User: How does this 86-residue minibinder sit on its target, a MoaD/ThiS family protein from the TACK group?

Target: MLGRAVRVVVRVYTSLREKLGWSSKEVEVAGERATLAQVLSSVEVLRDLVGERLLQDFIVLVNGRNARLLKGLETELADGDVVDVFPPAAGG

Starting binder: PPLSERQIRRRARRIAEKVAEKLGLSGVESIDVDEDREGIVWIIAKLKNGKSMIVYADVVTKKVLRVYHEDSEEPYEEPFSVDIPD

Co-folded model of the target and the binder:
């Protein structure tokens, strides 16, 4: 009912920075609650990757904690939370 | 004098290798590096078993500040030094 939003800072690294053209961005999700899946789906390059494959290949931290140790993509985020997204290192 | 990009990458590789060894993980296949601030880097390591390890480190002082990897329930948050060549 309220016009509230959850604002989350997403930081990206290495090849994601090149693909996105930014290293840090505030993502806003309408409502009082947001999931990690919703936040990551709002990031263009990541939107098509959201699913169990993402957490198998990427390390995603929520306030410095690996999302796999929380609730994975269903991890609930609060206003002001920070998400770090590390892609797998380039092959080789 | 500040380290060159090549020196940073070489130290980062060796730091990641020492961390993997210390933690009993698979060896390091490849790394990517992002500098957070002068001398402090994020090291993204792909391990030979296909899993990833992230090391946050000071490559000037050769000190590891934090380690994350896929199979750990808790991150390593206690700093420690590594013995790597210059």
């Amino acid at each position: 009912m309220l016009g509230r939003a959850v604002r989350v800072v997403v930081r990206v690294y290495t090849s994601l920075r090149e693909k996105l053209g930014w290293s840090s961005k505030e993502v806003e999700v309408a409502g009082e609650r947001a999931t990690l899946a919703q936040v990551l789906s709002s990031v263009e390059v990541l939107r098509d990757l959201v699913g169990e494959r993402l957490l198998q290949d990427f390390i995603v931290l929520v306030n410095g904690r690996n999302a796999r140790l929380l609730k994975g993509l269903e991890t609930e985020l609060a206003d002001g939370d920070v998400v770090d997204v590390f892609p797998p290192a380039a092959g080789g | 004098p500040p380290l060159s990009e090549r020196q940073i990458r070489r130290r980062a590789r060796r730091i990641a290798e020492k961390v993997a060894e210390k933690l009993g993980l698979s060896g390091v296949e490849s790394i990517d590096v992002d500098e957070d601030r002068e001398g402090i880097v994020w090291i993204i390591a792909k391990l030979k078993n296909g899993k990833s390890m992230i090391v946050y480190a000071d490559v000037v002082t050769k000190k590891v500040l934090r380690v994350y990897h896929e199979d750990s329930e808790e991150p390593y948050e206690e700093p420690f030094s590594v013995d790597i060549p210059d």

Expert: All structures here are predicted, and every verdict on binding is computed from their interfaces, not measured.

The binder meets the target mainly through four strands. On the first, S30 and D32 hydrogen-bond to the backbone of target A90, while D34 bonds to the backbone of target T14 and forms a salt bridge with target R17. Binder W42, I44 and I54 gather around target F86. Further along, binder Y68 rests against target L61, and binder E70 against target I59.

Each variant is built on the best design so far, called the template.

User: What does W42V do?

Expert: Predicted affinity is lower. On strand 2, the tryptophan covers target Y13 and F86, whereas valine reaches only Y13. A salt bridge appears between binder E74 and target R65, but apparently cannot make up for the missing ring.

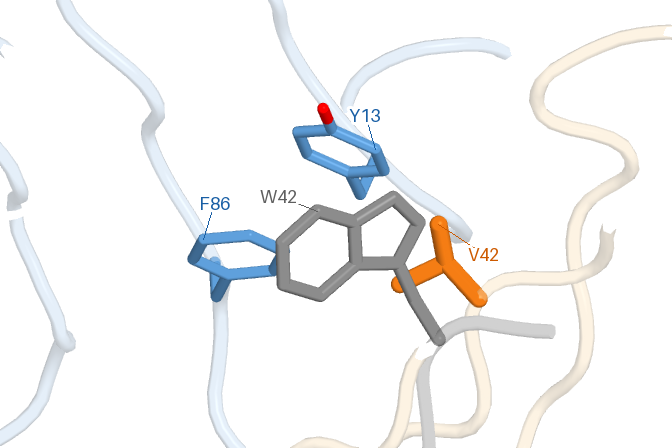
W42V beside target Y13 and F86, with the old side chain gray, the new one orange and target residues blue. Dashes in these pictures mark polar contacts in a single prediction; the text counts only contacts that most of the models share.

User: And D34G with Y68F?

Expert: The modelled interaction gets far weaker, with no reliable placement of the binder. Glycine removes the carboxylate that holds target T14 and R17. On strand 4, phenylalanine lacks the hydroxyl that bonds to the backbone of target G64. Either loss could contribute.

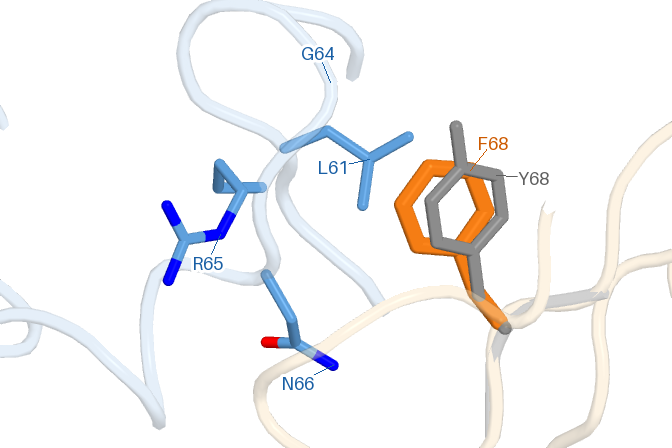
Y68F laid onto the earlier pose, near target L61 and G64.

User: How does S72N fare?

Expert: It is predicted to bind more weakly. Serine and asparagine both merely graze target L69 from this loop position, so the contacts do not explain the drop.

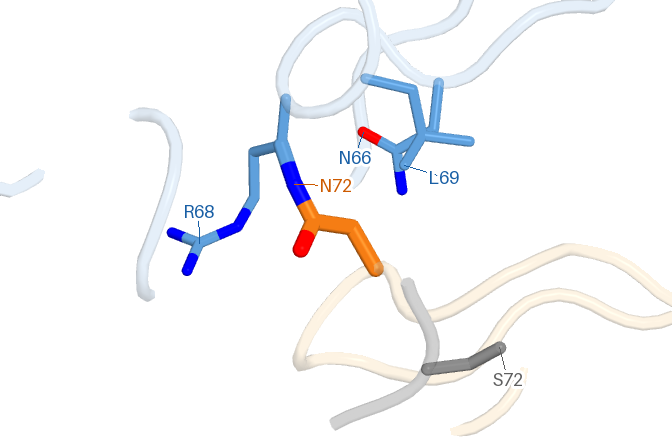
S72N near target N66, R68 and L69, with the old binder laid onto the new pose.

User: What about I54V and E70Q?

Expert: The modelled interface improves, and this variant becomes the template. On strand 3, valine keeps the contacts with target I59 and F86. Loop residue 70 leaves target I59 to lie against target Q56 and bond to its backbone, while its own backbone bonds to target R68. Binder D71 also gains a salt bridge with that arginine. Glutamine's amide can donate a hydrogen bond where glutamate cannot, which may help, though neither mutation is tested alone.

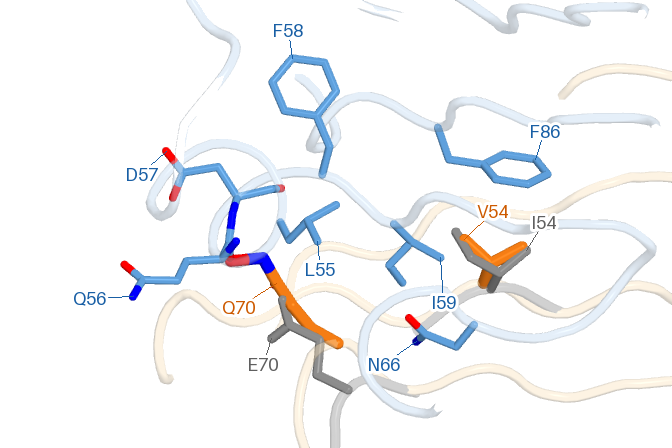
E70Q and I54V with target Q56, I59 and F86.

User: What happens with D34R and I44L?

Expert: Predicted affinity is much lower, and no dependable pose emerges. Arginine puts a positive charge where aspartate pairs with target R17. Leucine reshapes a strand 2 side chain that fits against target T14, F86 and A89, and its share of the effect is unclear.

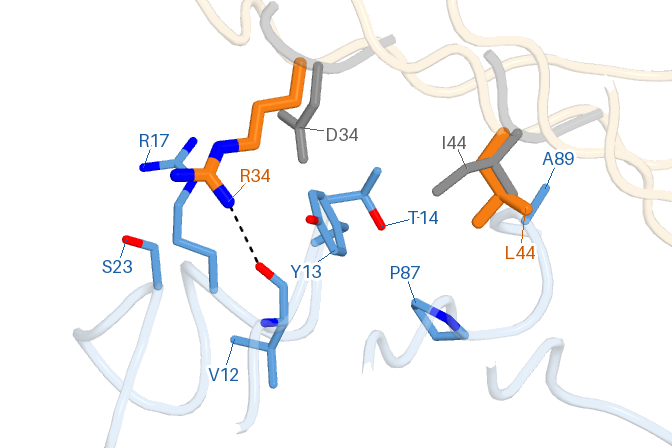
D34R and I44L among target Y13, T14, R17 and A89.

User: And D34K alone?

Expert: This variant is predicted to bind far worse, without a convincing docked arrangement. Lysine cannot accept the hydrogen bond from the backbone of target T14, and probably repels target R17. Changing this one position is enough to undo the modelled interface.

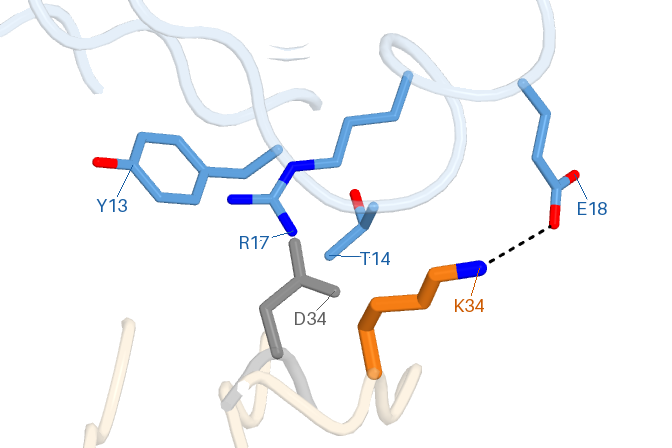
D34K beside target Y13, T14, R17 and E18.

User: What comes of pairing D34R with K46P?

Expert: The modelled interface deteriorates sharply, leaving the binder's position uncertain. The charge facing target R17 is again reversed. Binder K46 only brushes target A89, but proline could disrupt the backbone hydrogen bonding of strand 2.

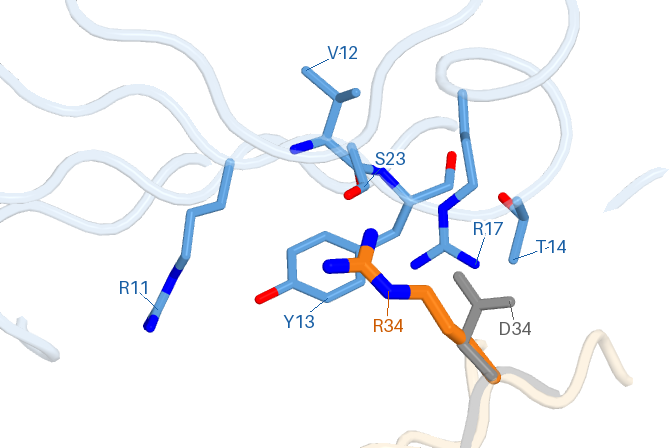
D34R laid onto the earlier pose, near target T14 and R17.

User: How about D34E, I44F and K46R?

Expert: Together they give much lower predicted affinity and no trustworthy pose. Glutamate keeps the charge but may be too long to engage target T14 and R17 together. Phenylalanine may crowd target F86, while arginine replaces a lysine with little target contact. These effects cannot be separated.

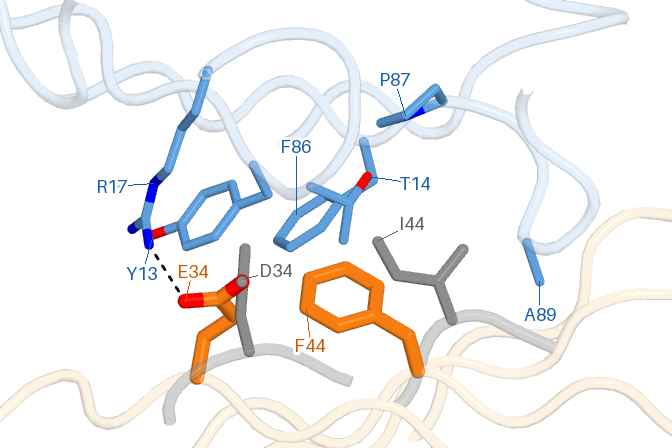
I44F and D34E with target T14, R17, F86 and A89.

User: What do D32T and V54R do?

Expert: The binder is predicted to bind far more weakly and cannot be placed reliably. Threonine may fail to reproduce the aspartate's bond to the backbone of target A90. Arginine brings a long, charged side chain to target I59 and F86, a likely mismatch for that nonpolar patch.

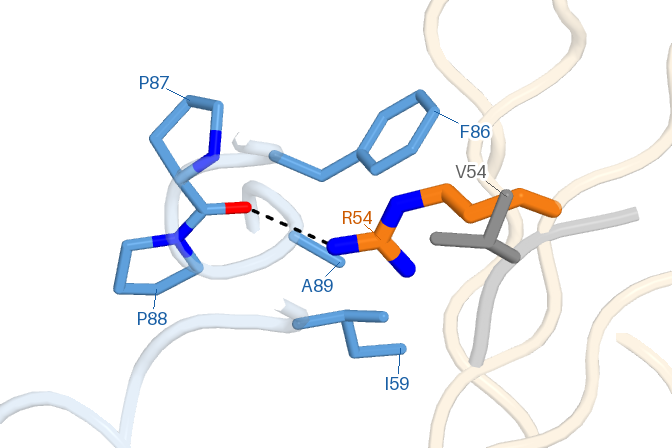
V54R facing target I59 and F86.

User: And R66Q with E74D?

Expert: The modelled interaction gets weaker. On strand 4, residue 66 loses its faint contact with target G64, while loop residue 74 still skims target L69. Binder S30 gains contact with target G91, but the salt bridge from binder D71 to target R68 disappears, so the cost may be indirect.

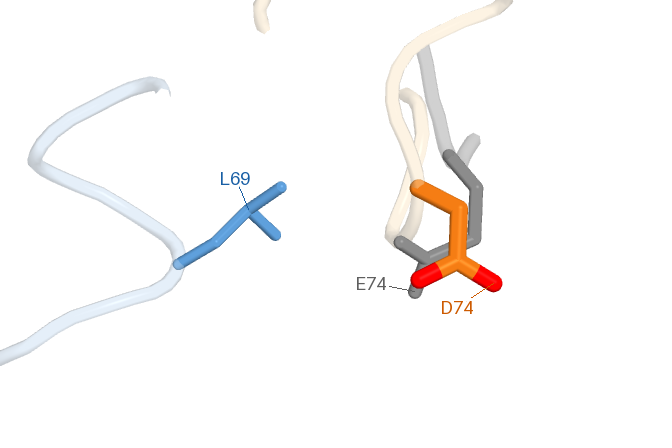
E74D next to target L69.

User: What is the result of S30I, D32H and V54F?

Expert: Predicted affinity is far lower, with no clear binding pose. The two strand 1 mutations replace small polar groups that bond to the backbone of target A90, and phenylalanine adds bulk against target I59 and F86. Lost bonds and crowding are both plausible causes.

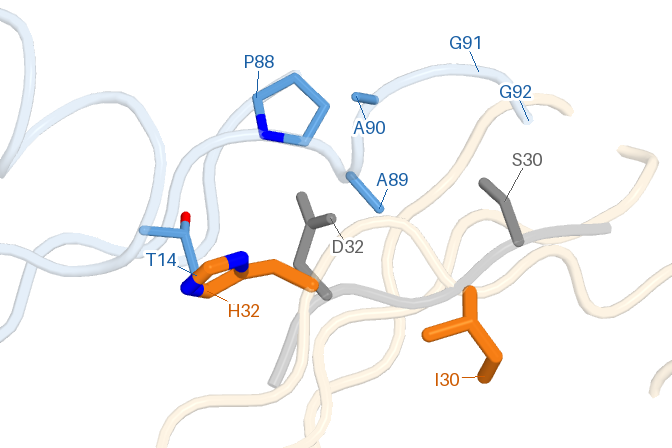
D32H and S30I laid onto the earlier pose, along target A89, A90 and G91.

User: What about Y68W?

Expert: It is predicted to bind more tightly and becomes the template. The tyrosine lies against target L61 but, in the preceding template, no longer bonds to target G64. Tryptophan keeps the packing and restores that backbone bond, suggesting that a broad ring with a hydrogen-bond donor suits this spot.

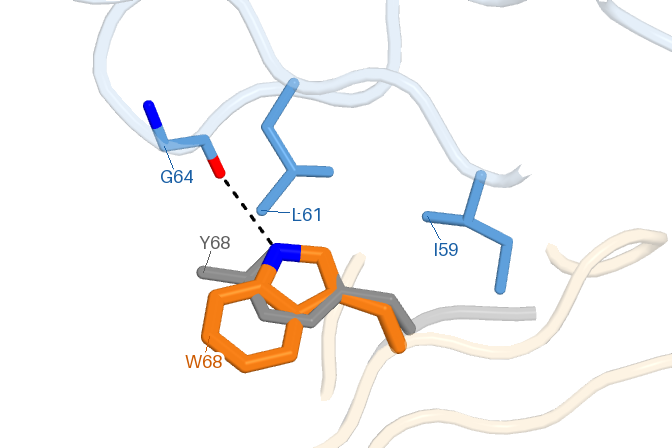
Y68W with target I59, L61 and G64.

User: How do D34A and W68F compare with that?

Expert: The modelled interface deteriorates greatly. Alanine only grazes target Y13, T14 and R17, with neither the hydrogen bond nor the salt bridge. Phenylalanine stays on target L61 but cannot bond to target G64. Binder I44 also loses contact with target T14.

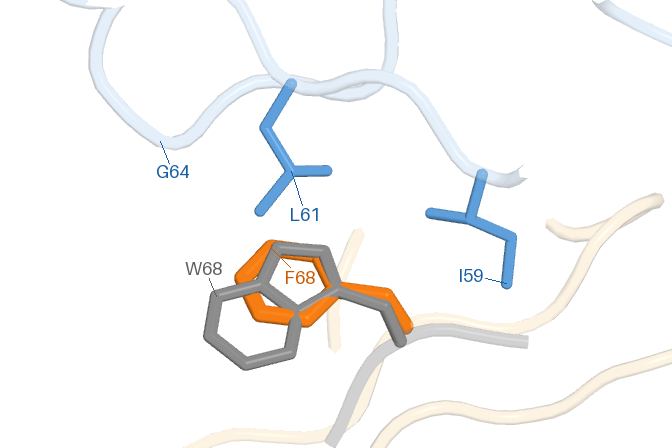
W68F beside target I59, L61 and G64.

User: And W68F with E73F?

Expert: This pair is predicted to bind worse. Binder F68 touches target L61 and G64 without the hydrogen bond, and loop residue 73 largely lets go of target L69. Binder S52 loses target I59, although binder S30 regains its bond to target A90. The result fits a useful donor at position 68, without isolating it.

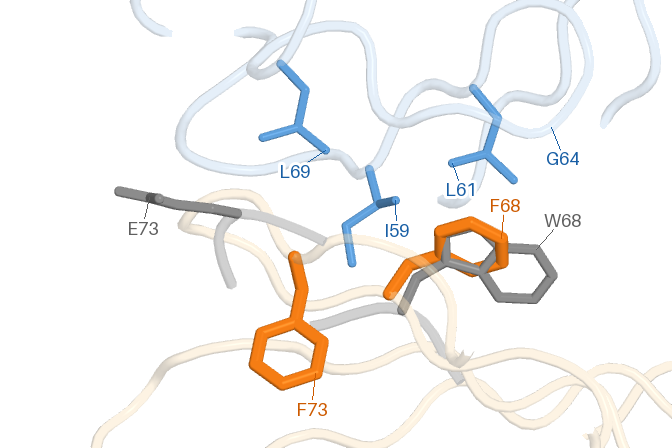
W68F and E73F with target L61, G64 and L69.

User: What follows from E29S, S30A and I44V?

Expert: Predicted affinity is higher, so all three enter the template. On strand 1, S29 lightly touches target G91, where glutamate has no steady contact, and residue 30 moves its packing from target G91 to A89. Binder V44 keeps target F86 but gives up T14 and A89, while binder D34 packs against target R17 instead of Y13. Smaller side chains may let the target's tail settle more comfortably, but no single mutation can take the credit.

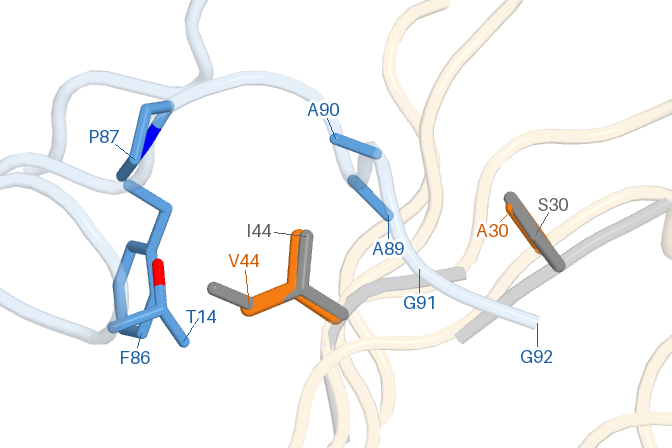
I44V and S30A near target T14, F86, A89 and G91.

User: What about D32S and D34F?

Expert: The modelled interaction gets much weaker, and the pose shifts. Serine loses the bonds to the backbone of target A90 and G91. Phenylalanine lies against target Y13, T14 and R17 but offers none of aspartate's polar bonds. Binder W42, V44 and K46 gain packing, while binder S52, D71 and E73 lose their links to target I59, R68 and L69. The new packing seems a poor substitute.

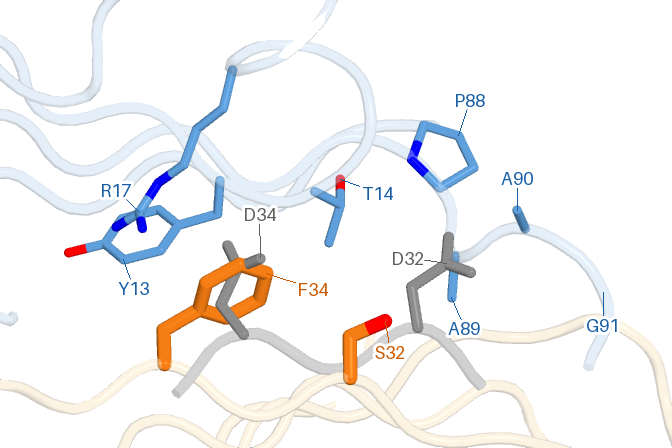
D34F and D32S with target T14, R17, A90 and G91.

User: And R13H, D32Q and E74Y?

Expert: Predicted affinity is essentially unchanged, and the template stays. Binder residue 13, on helix 1, loses its bond to the backbone of target G92, and binder residue 74 loses its light touch on target L69. Binder Q32 keeps the packing on target T14 and A89 and the bond to A90, though not to G91. New contacts from binder D34 to target Y13 and binder V44 to target T14 may offset the losses.

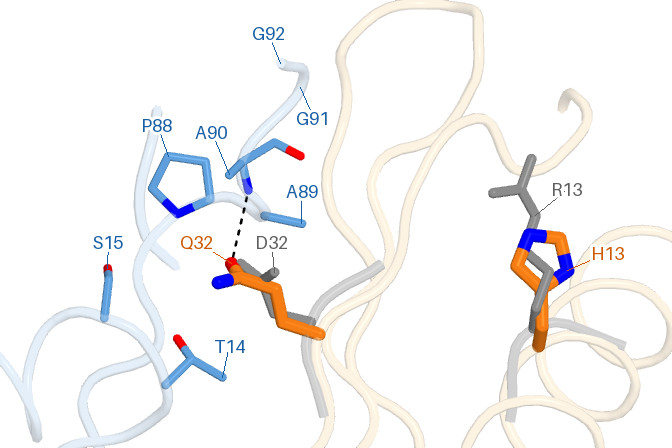
D32Q and R13H near target T14, A90, G91 and G92.

User: Which design is best overall?

Expert: The one carrying E29S, S30A, I44V, I54V, Y68W and E70Q. It is predicted to bind far better than the start, with a confidently modelled interface.

Its sequence: PPLSERQIRRRARRIAEKVAEKLGLSGVSAIDVDEDREGIVWIVAKLKNGKSMVVYADVVTKKVLRVWHQDSEEPYEEPFSVDIPD

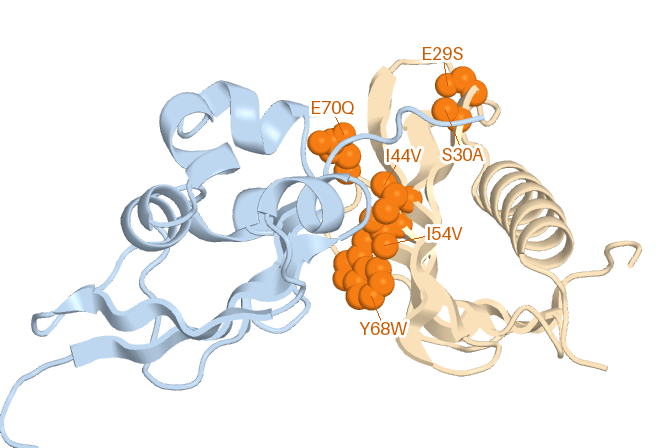
The final complex, with the target pale blue, the binder pale orange and side chains that differ from the start as orange spheres.

User: What does this target want from a binder?

Expert: The predictions favor aspartate at binder position 34, joining target R17 and the backbone of T14. Every variant replacing it fares far worse, though only D34K does so alone. At binder position 32 they favor a polar side chain that reaches the backbone of target A90, as aspartate and glutamine do.

Against target Y13, I59 and F86, they favor binder W42 with compact nonpolar residues at 44 and 54. Binder position 68 does best with tryptophan, covering target L61 and bonding to G64. Small residues at binder 29 and 30 appear to suit the target's tail, while binder Q70 and D71 hold target Q56 and R68, though that evidence comes from combined mutations.

The predictions argue against positive charge at binder 34, shrinking W42 to valine and asparagine at 72. More tentatively, they disfavor bulky or charged residues at 54, losing the donor at 68, and loop changes that cost the salt bridge to target R68.